The binder covers a patch of strands and loops on the ferredoxin subunit of a bacterial non-heme iron oxygenase, where hydrophobic side chains lie beside acidic ones.

Target sequence: MGEFVKVAKTSDIPAGTVKSFVVENEVIAIFNLNNNYYALKDQCSHMELPLSDGILEDDIIVCAYHGAEFDIKTGDVLCMPAVEPVESFEVKVEDEQIYVSID

Starting nanobody sequence: QVQLVESGGGLVQPGGSLRLSCVASGFTGSNDIANWFRQAPGKEREFVAGVNLETGVTYYADSVKGRFTVSRDDAKNTVYLQMNSLKPEDTGVYYCKRVNFGERLLLWGQGTQVTVSS

Folding the sequences together gives this model.
């Protein structure tokens, strides 16, 4: 069981956007979908490019250059060329603060 | 204005074939992706096949590999999906999706119905 680490305020990540943060030596992409927050490793499983540089379409992140698509809630692959999911992390929001558990 | 229009859907018997077309207008620039998705009633939309139009590399979902082929006609700005050996489980609305990274543009077509039944 990993400890939750404060990463950002909810105001740092407007709805419909994604932002990149360094948390305990991990680079984490945090997504805001209608004020629900999700966290994935900020690295596309296909080419190691930052997911946060891609195009966010609702609950789908489209990776730059090669167009791999992932579900932001689970990290599951939705579209080739990726074949492996992206690691997801548990997110908790308390008092307008966003916490992430890295393990 | 940028538009995608799918066509070529219809009713076909199991084992038959259909060819879908996705015509794009207004797209310019580099690094385009063209993908086909489908959605059966009551199910989530799923990836079927796609092509990176810059590199020519194609991709297929396991469920259609060997039966479906993506091709293109760049002069007509059209991407095709050739569907052979169709099965009832291929029934659904087929959508094309185009991604243009230079313009940061994602666009879906309206969909074309494919029905495979005896």
């Amino acid at each position: 069981m990993g400890e939750f680490v404060k990463v950002a305020k909810t105001s740092d990540i407007p709805a419909g956007t994604v932002k990149s943060f360094v948390v305990e030596n991990e680079v984490i992409a945090i997504f805001n979908l209608n004020n629900n927050y999700y966290a994935l490793k900020d690295q596309c499983s296909h080419m190691e490019l930052p997911l946060s540089d891609g195009i966010l379409e609702d609950d789908i992140i489209v990776c730059a250059y090669h167009g791999a698509e992932f579900d932001i809630k689970t990290g599951d692959v939705l579209c080739m060329p990726a074949v492996e999911p992206v690691e997801s992390f548990e997110v908790k929001v308390e008092d307008e603060q966003i916490y992430v558990s890295i393990d | 204005q940028v538009q995608l229009v799918e066509s070529g859907g219809g009713l076909v018997q199991p084992g038959g074939s259909l060819r879908l077309s996705c015509v794009a207008s207004g797209f310019t620039g580099s690094n385009d992706i063209a993908n086909w998705f489908r959605q059966a009633p009551g199910k989530e939309r799923e990836f079927v096949a796609g092509v990176n139009l810059e590199t020519g590399v194609t991709y297929y979902a396991d469920s259609v590999k060997g039966r479906f082929t993506v091709s293109r006609d760049d002069a007509k700005n059209t991407v095709y999906l050739q569907m052979n050996s169709l099965k009832p489980e291929d029934t659904g609305v087929y959508y094309c999706k185009r991604v243009n990274f230079g313009e940061r543009l994602l666009l879906w077509g309206q969909g074309t119905q494919v029905t495979v039944s005896s």

Numbering runs sequentially along each chain, without an antibody scheme. All structures and binding effects here are computed, not measured. Each design edits the reference, the best binder so far, initially the starting nanobody.

## Design 1: Tyr59Leu

Under Tyr59Leu, the interface is predicted to weaken. The binder's CDR2 tyrosine rests against target Met80 and Pro81, and the variant has no reliable pose. Leucine may lack the flat face that suits this loop.

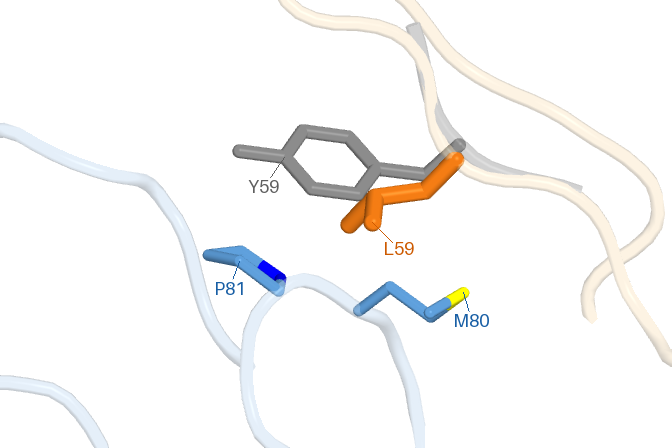
Tyr59Leu on the earlier pose, with the old side chain gray, the new one orange, and target Met80 and Pro81 blue. In every panel, a dashed line is a polar contact in that particular model; the text counts only contacts that most of the models share.

## Design 2: Arg104Ser

The Arg104Ser variant shows poorer predicted binding. This CDR3 arginine hydrogen-bonds to the backbone of target Gly54 and lies against Ile55. Serine is probably too short for either role, though its placement is uncertain.

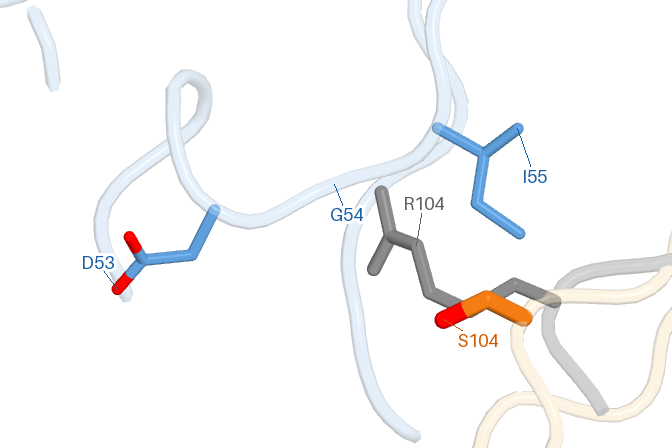
Arg104Ser beside target Asp53, Gly54 and Ile55.

## Design 3: Phe101Ser

With Phe101Ser, modelled binding comes out weaker than for the reference. The CDR3 ring covers target Ile55, Val62, Cys63, Ala64, Tyr65 and Gly67. No convincing pose emerges with serine, which would likely leave this largely nonpolar surface uncovered.

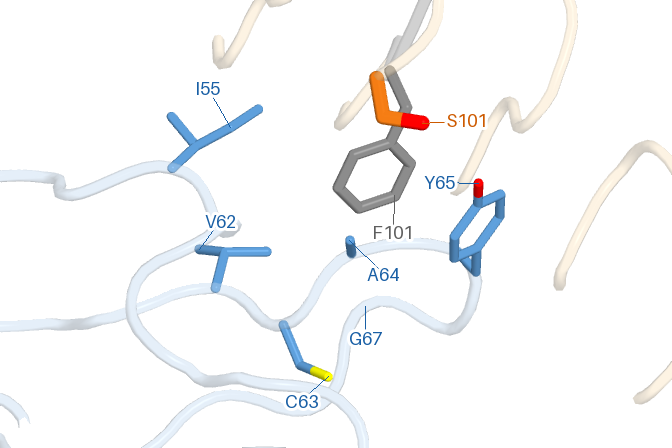
Phe101Ser on the earlier pose, with target Ile55, Val62 and Tyr65.

## Design 4: Asn35Phe

The predicted outcome of Asn35Phe is a loss of binding. The binder's asparagine only grazes target Glu69 and Cys79. The variant cannot be placed confidently, but a bulky ring may crowd this spot.

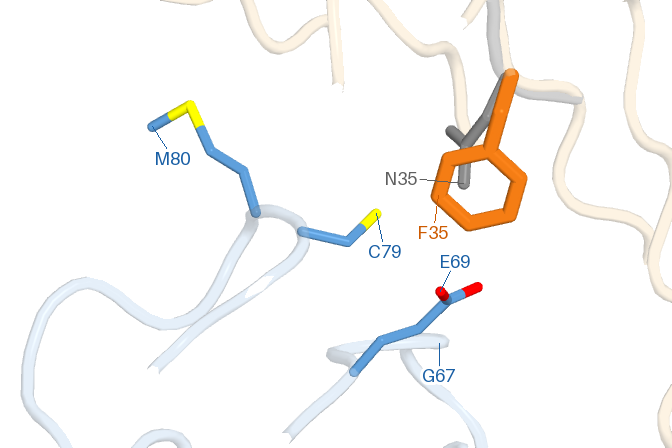
Asn35Phe on the earlier pose, near target Glu69 and Cys79.

## Design 5: Asn31Tyr

It would seem that Asn31Tyr leaves predicted affinity higher. The CDR1 asparagine brushes target Tyr65, whereas tyrosine makes no steady contact. Binder Ile33 gains packing against target Gly67, so the benefit may be indirect. This design becomes the reference.

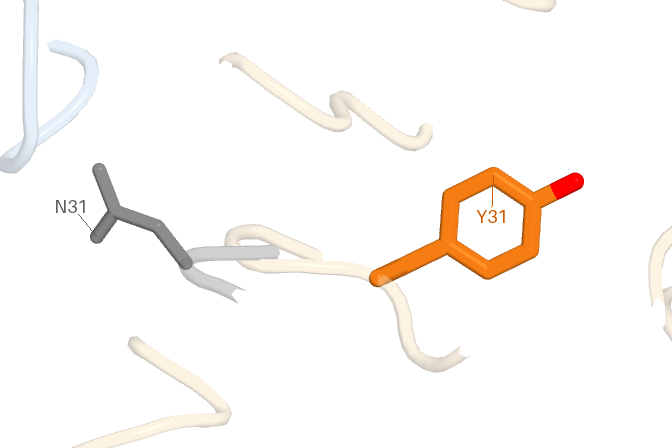
Asn31Tyr, with the old binder laid onto the new pose and no target residue close enough to draw.

## Design 6: Val99Lys

Val99Lys brings a large improvement in computed engagement of the target. In CDR3, valine only skims target Ile55. Lysine packs against target Val62, hydrogen-bonds to the Gly67 backbone and forms a salt bridge with Glu69. Its hydrocarbon stem and charged tip appear to suit this mixed surface.

Binder Ile33 loses its packing against target Gly67, and binder Asn52 its hydrogen bond to the target Tyr65 backbone. The edit joins Asn31Tyr in the reference.

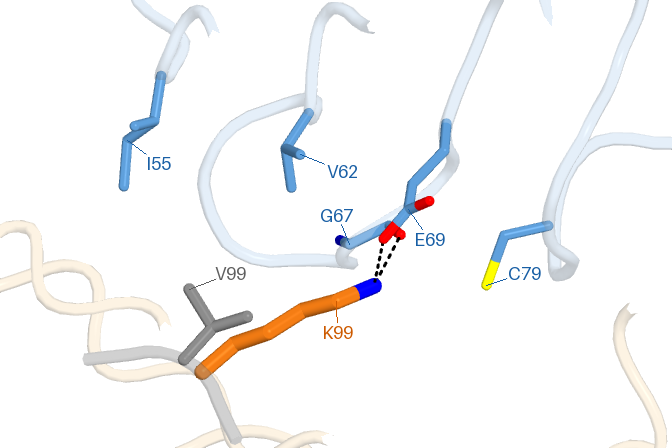
Val99Lys among target Val62, Gly67 and Glu69.

## Design 7: Leu106Asn

Under Leu106Asn, the interface is expected to become much weaker. The CDR3 leucine sits against target Ile55, Glu57 and Val62. Asparagine, which yields no dependable pose, is similar in size but presumably too polar for these strands.

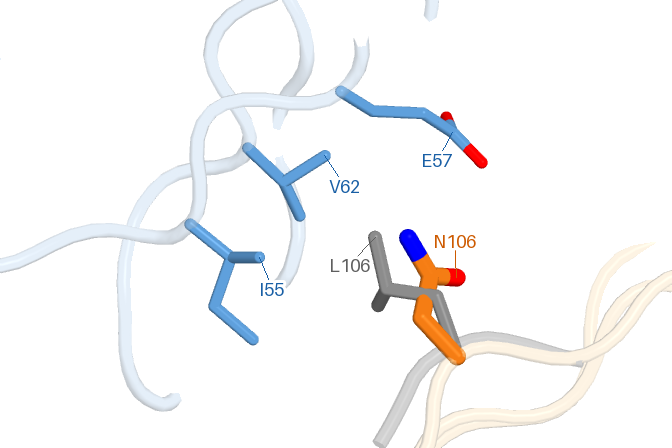
Leu106Asn on the earlier pose, with target Ile55, Glu57 and Val62.

## Design 8: Arg104Val

The Arg104Val variant shows far poorer modelled binding. In this reference, arginine hydrogen-bonds to the backbone of target Asp53 and Gly54 and leans on Ile55. The variant's pose is unresolved, but a valine side chain cannot donate those bonds.

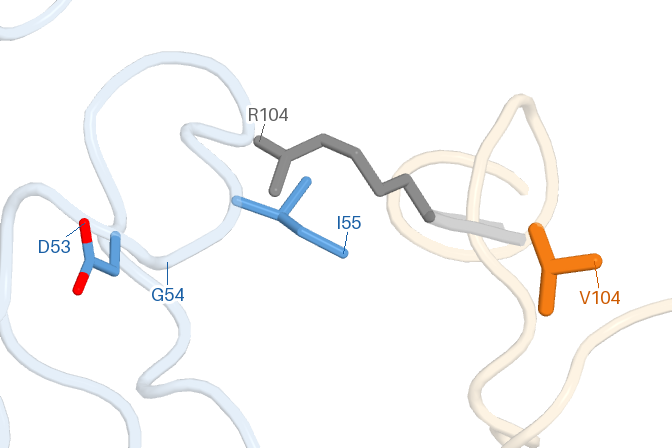
Arg104Val on the earlier pose, beside target Asp53, Gly54 and Ile55.

## Design 9: Glu54Arg

With Glu54Arg, predicted binding comes out stronger than for the reference. Neither side chain at this CDR2 position steadily touches the target, and binder Phe101 loses contact with target Cys63, so contacts do not explain the gain. Reversing the charge may favor long-range attraction to this acidic target. The edit is carried forward.

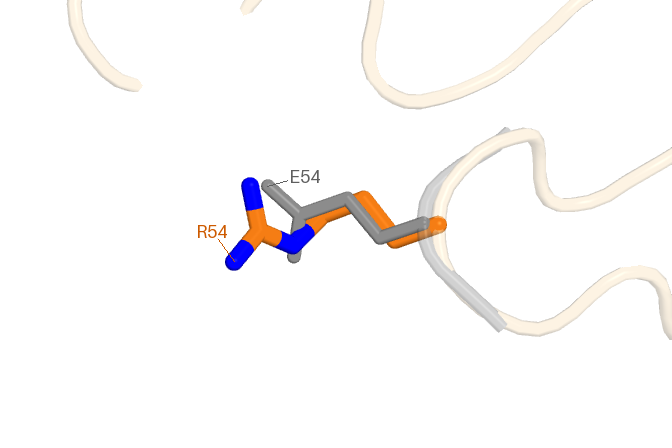
Glu54Arg, with no target residue near enough to draw.

## Design 10: Phe101Leu

The outcome of Phe101Leu is no real change in predicted binding. Leucine keeps target Ala64 and Gly67 and picks up His66, while giving up Ile55, Val62 and Tyr65. A different hydrophobic shape can apparently serve, but the reference keeps phenylalanine.

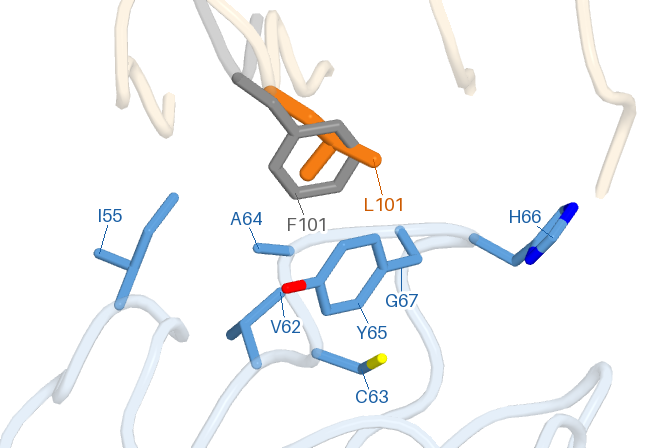
Phe101Leu with target Ala64, His66, Gly67 and their neighbors.

## Design 11: Leu106Phe

Leu106Phe appears to leave computed affinity far lower. Leucine's fit against target Ile55, Glu57 and Val62 gives way to an uncertain pose. Since phenylalanine is also hydrophobic, size and shape probably matter here too.

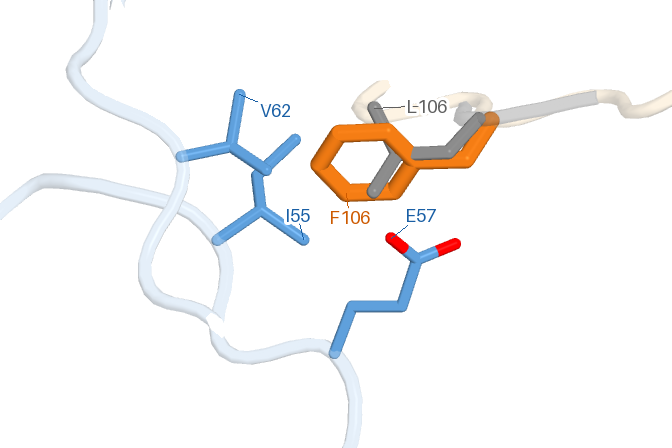
Leu106Phe on the earlier pose, against target Ile55, Glu57 and Val62.

## Design 12: Ala34Met

Ala34Met brings a large loss in predicted engagement. The CDR1 alanine has no steady target contact, and the variant has no trustworthy pose, so contacts offer no explanation. Methionine might disturb the nanobody's own packing.

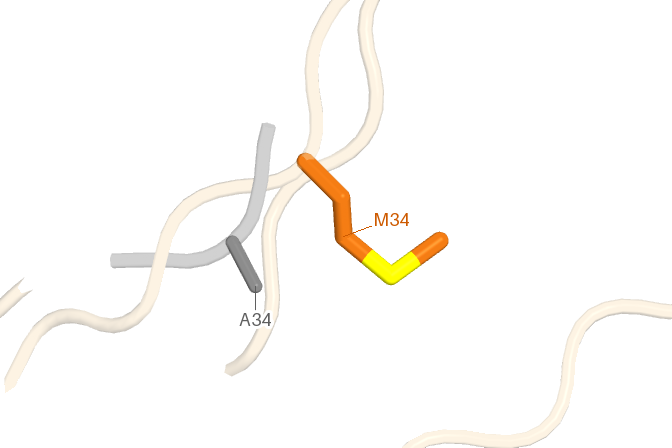
Ala34Met, with no target residue within drawing range.

## Design 13: Arg104Trp

Under Arg104Trp, the modelled interface becomes much weaker. Arginine reaches the backbone of target Gly54 while lying along Ile55. Tryptophan gives no settled pose, and its rigid rings may be unable to copy that arrangement.

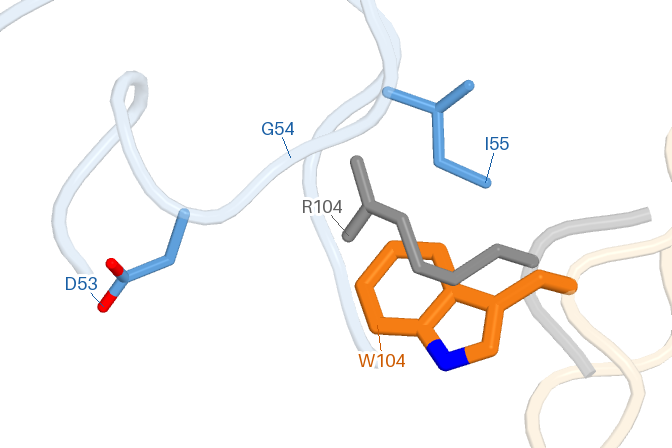
Arg104Trp on the earlier pose, near target Asp53, Gly54 and Ile55.

## Design 14: Ile33Val

The Ile33Val variant shows essentially unchanged predicted binding. The CDR1 isoleucine packs against target His66, while the shorter valine only brushes Tyr65, His66 and Gly67. That packing seems to contribute little. The reference retains isoleucine.

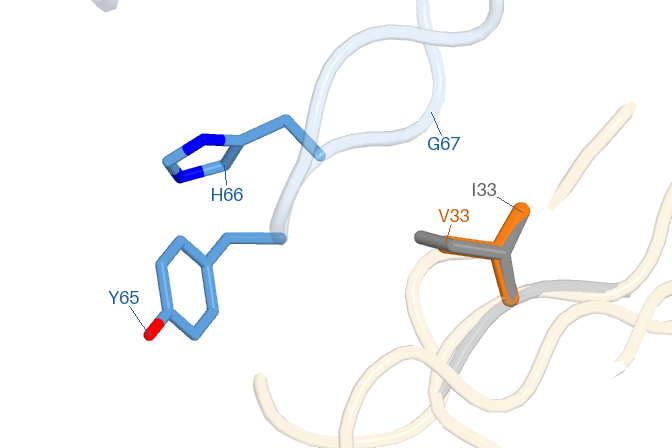
Ile33Val beside target Tyr65, His66 and Gly67.

## Design 15: Phe101Arg

With Phe101Arg, computed binding comes out far weaker than for the reference. Phenylalanine covers target Ile55, Val62, Ala64, Tyr65 and Gly67. Arginine cannot be placed reliably, and burying its charge on that surface would probably be costly.

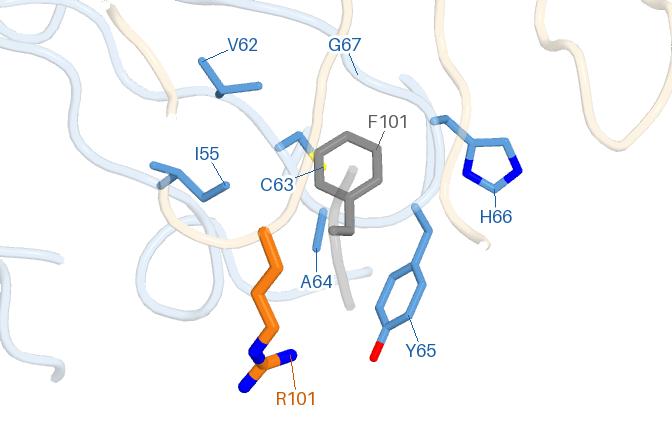
Phe101Arg on the earlier pose, with target Ile55, Val62 and Tyr65.

## Design 16: Leu106Asp

The expected outcome of Leu106Asp is a large loss of binding. Leucine's contacts with target Ile55, Glu57 and Val62 are replaced by no clear pose. Aspartate offers little nonpolar surface and may also repel Glu57.

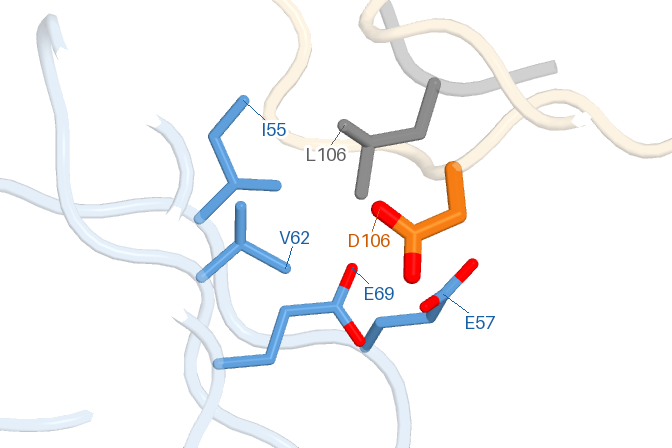
Leu106Asp on the earlier pose, near target Ile55, Glu57, Val62 and Glu69.

## Design 17: Lys99Ile

It would seem that Lys99Ile leaves predicted affinity much lower. Isoleucine only grazes target Ile55, Val62 and Glu69, losing the Glu69 salt bridge and the Gly67 hydrogen bond. Binder Phe101 also loses contact with target Gly67. As with valine, a branched hydrocarbon apparently lacks the reach and charge needed.

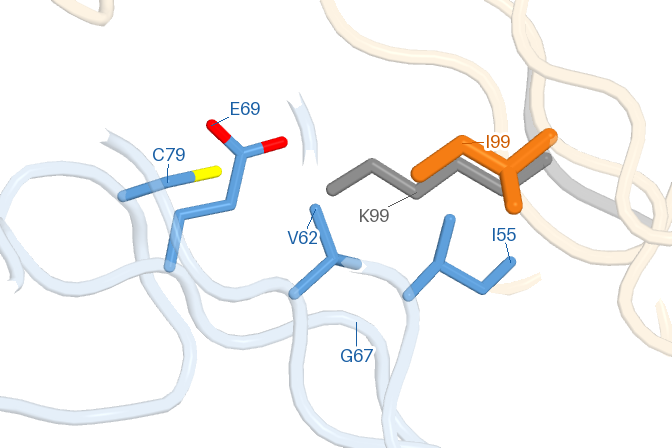
Lys99Ile among target Val62, Gly67 and Glu69.

## Design 18: Tyr59Asp

Tyr59Asp brings a large loss in modelled engagement. Tyrosine lies against target Met80 and Pro81, whereas the variant's placement is doubtful. A small, charged side chain is likely a poor partner for these nonpolar residues.

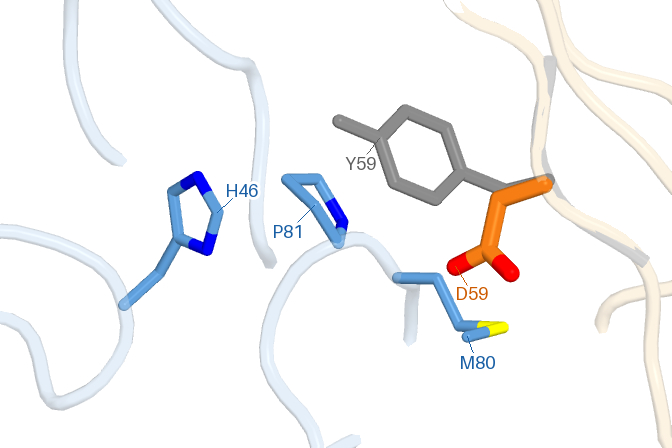
Tyr59Asp on the earlier pose, with target His46, Met80 and Pro81.

## Design 19: Arg104Tyr

Under Arg104Tyr, the interface is predicted to weaken greatly. No confident arrangement replaces arginine's hydrogen bond to target Gly54 and its packing against Ile55. Like the other replacements, tyrosine lacks a long, flexible chain with a positive tip, which may be the common cause.

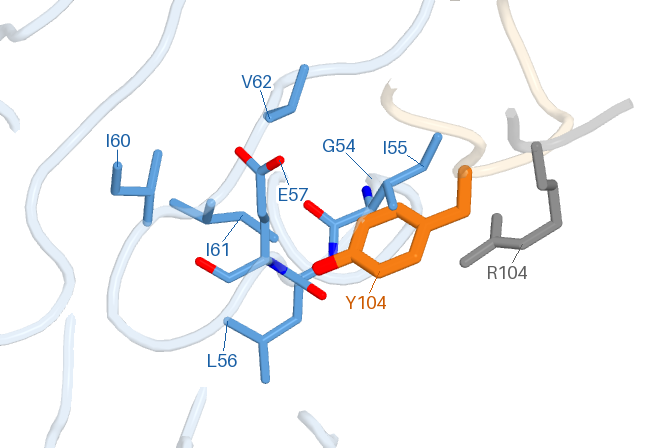
Arg104Tyr on the earlier pose, near target Gly54, Ile55 and Glu57.

## What the target wants

The best design is Asn31Tyr/Glu54Arg/Val99Lys. It is predicted to bind far better than the start, with moderate confidence in its modelled interface.

Final sequence: QVQLVESGGGLVQPGGSLRLSCVASGFTGSYDIANWFRQAPGKEREFVAGVNLRTGVTYYADSVKGRFTVSRDDAKNTVYLQMNSLKPEDTGVYYCKRKNFGERLLLWGQGTQVTVSS

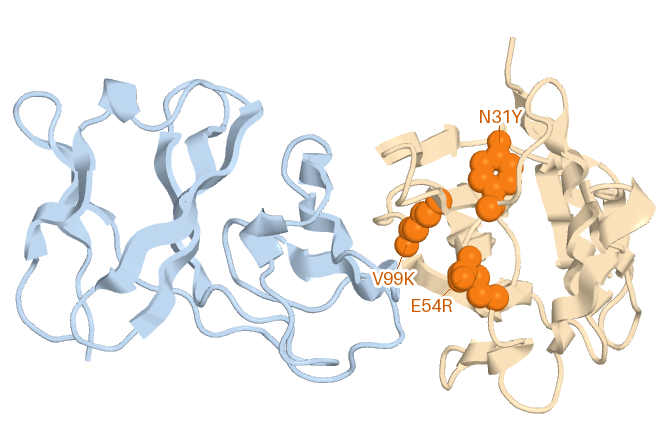
The final complex, with the target pale blue, the binder pale orange and the Asn31Tyr/Glu54Arg/Val99Lys side chains as orange spheres.

The predictions favor a CDR3 that combines positive charge with well-fitted hydrophobic groups. On the binder, that means lysine at 99 for target Glu69 and Gly67, arginine at 104 for the target Gly54 backbone, and leucine at 106 over target Ile55 and Val62. Binder position 101 takes phenylalanine or leucine, while in CDR2 position 59 favors tyrosine against target Met80 and Pro81.

Other modelled contacts go untested. Binder Lys97 pairs with target Glu57 and Glu69, binder Trp108 hydrogen-bonds to target Glu57, and binder Phe37 and Phe47 meet target Cys79. Binder Tyr31 and Arg54 are favored without steady contacts of their own.

In the binder, the predictions argue against polar or charged replacements at 101 and 106, extra bulk at 34, 35 and 106, branched hydrophobic residues at 99, and giving up Tyr59 or Arg104.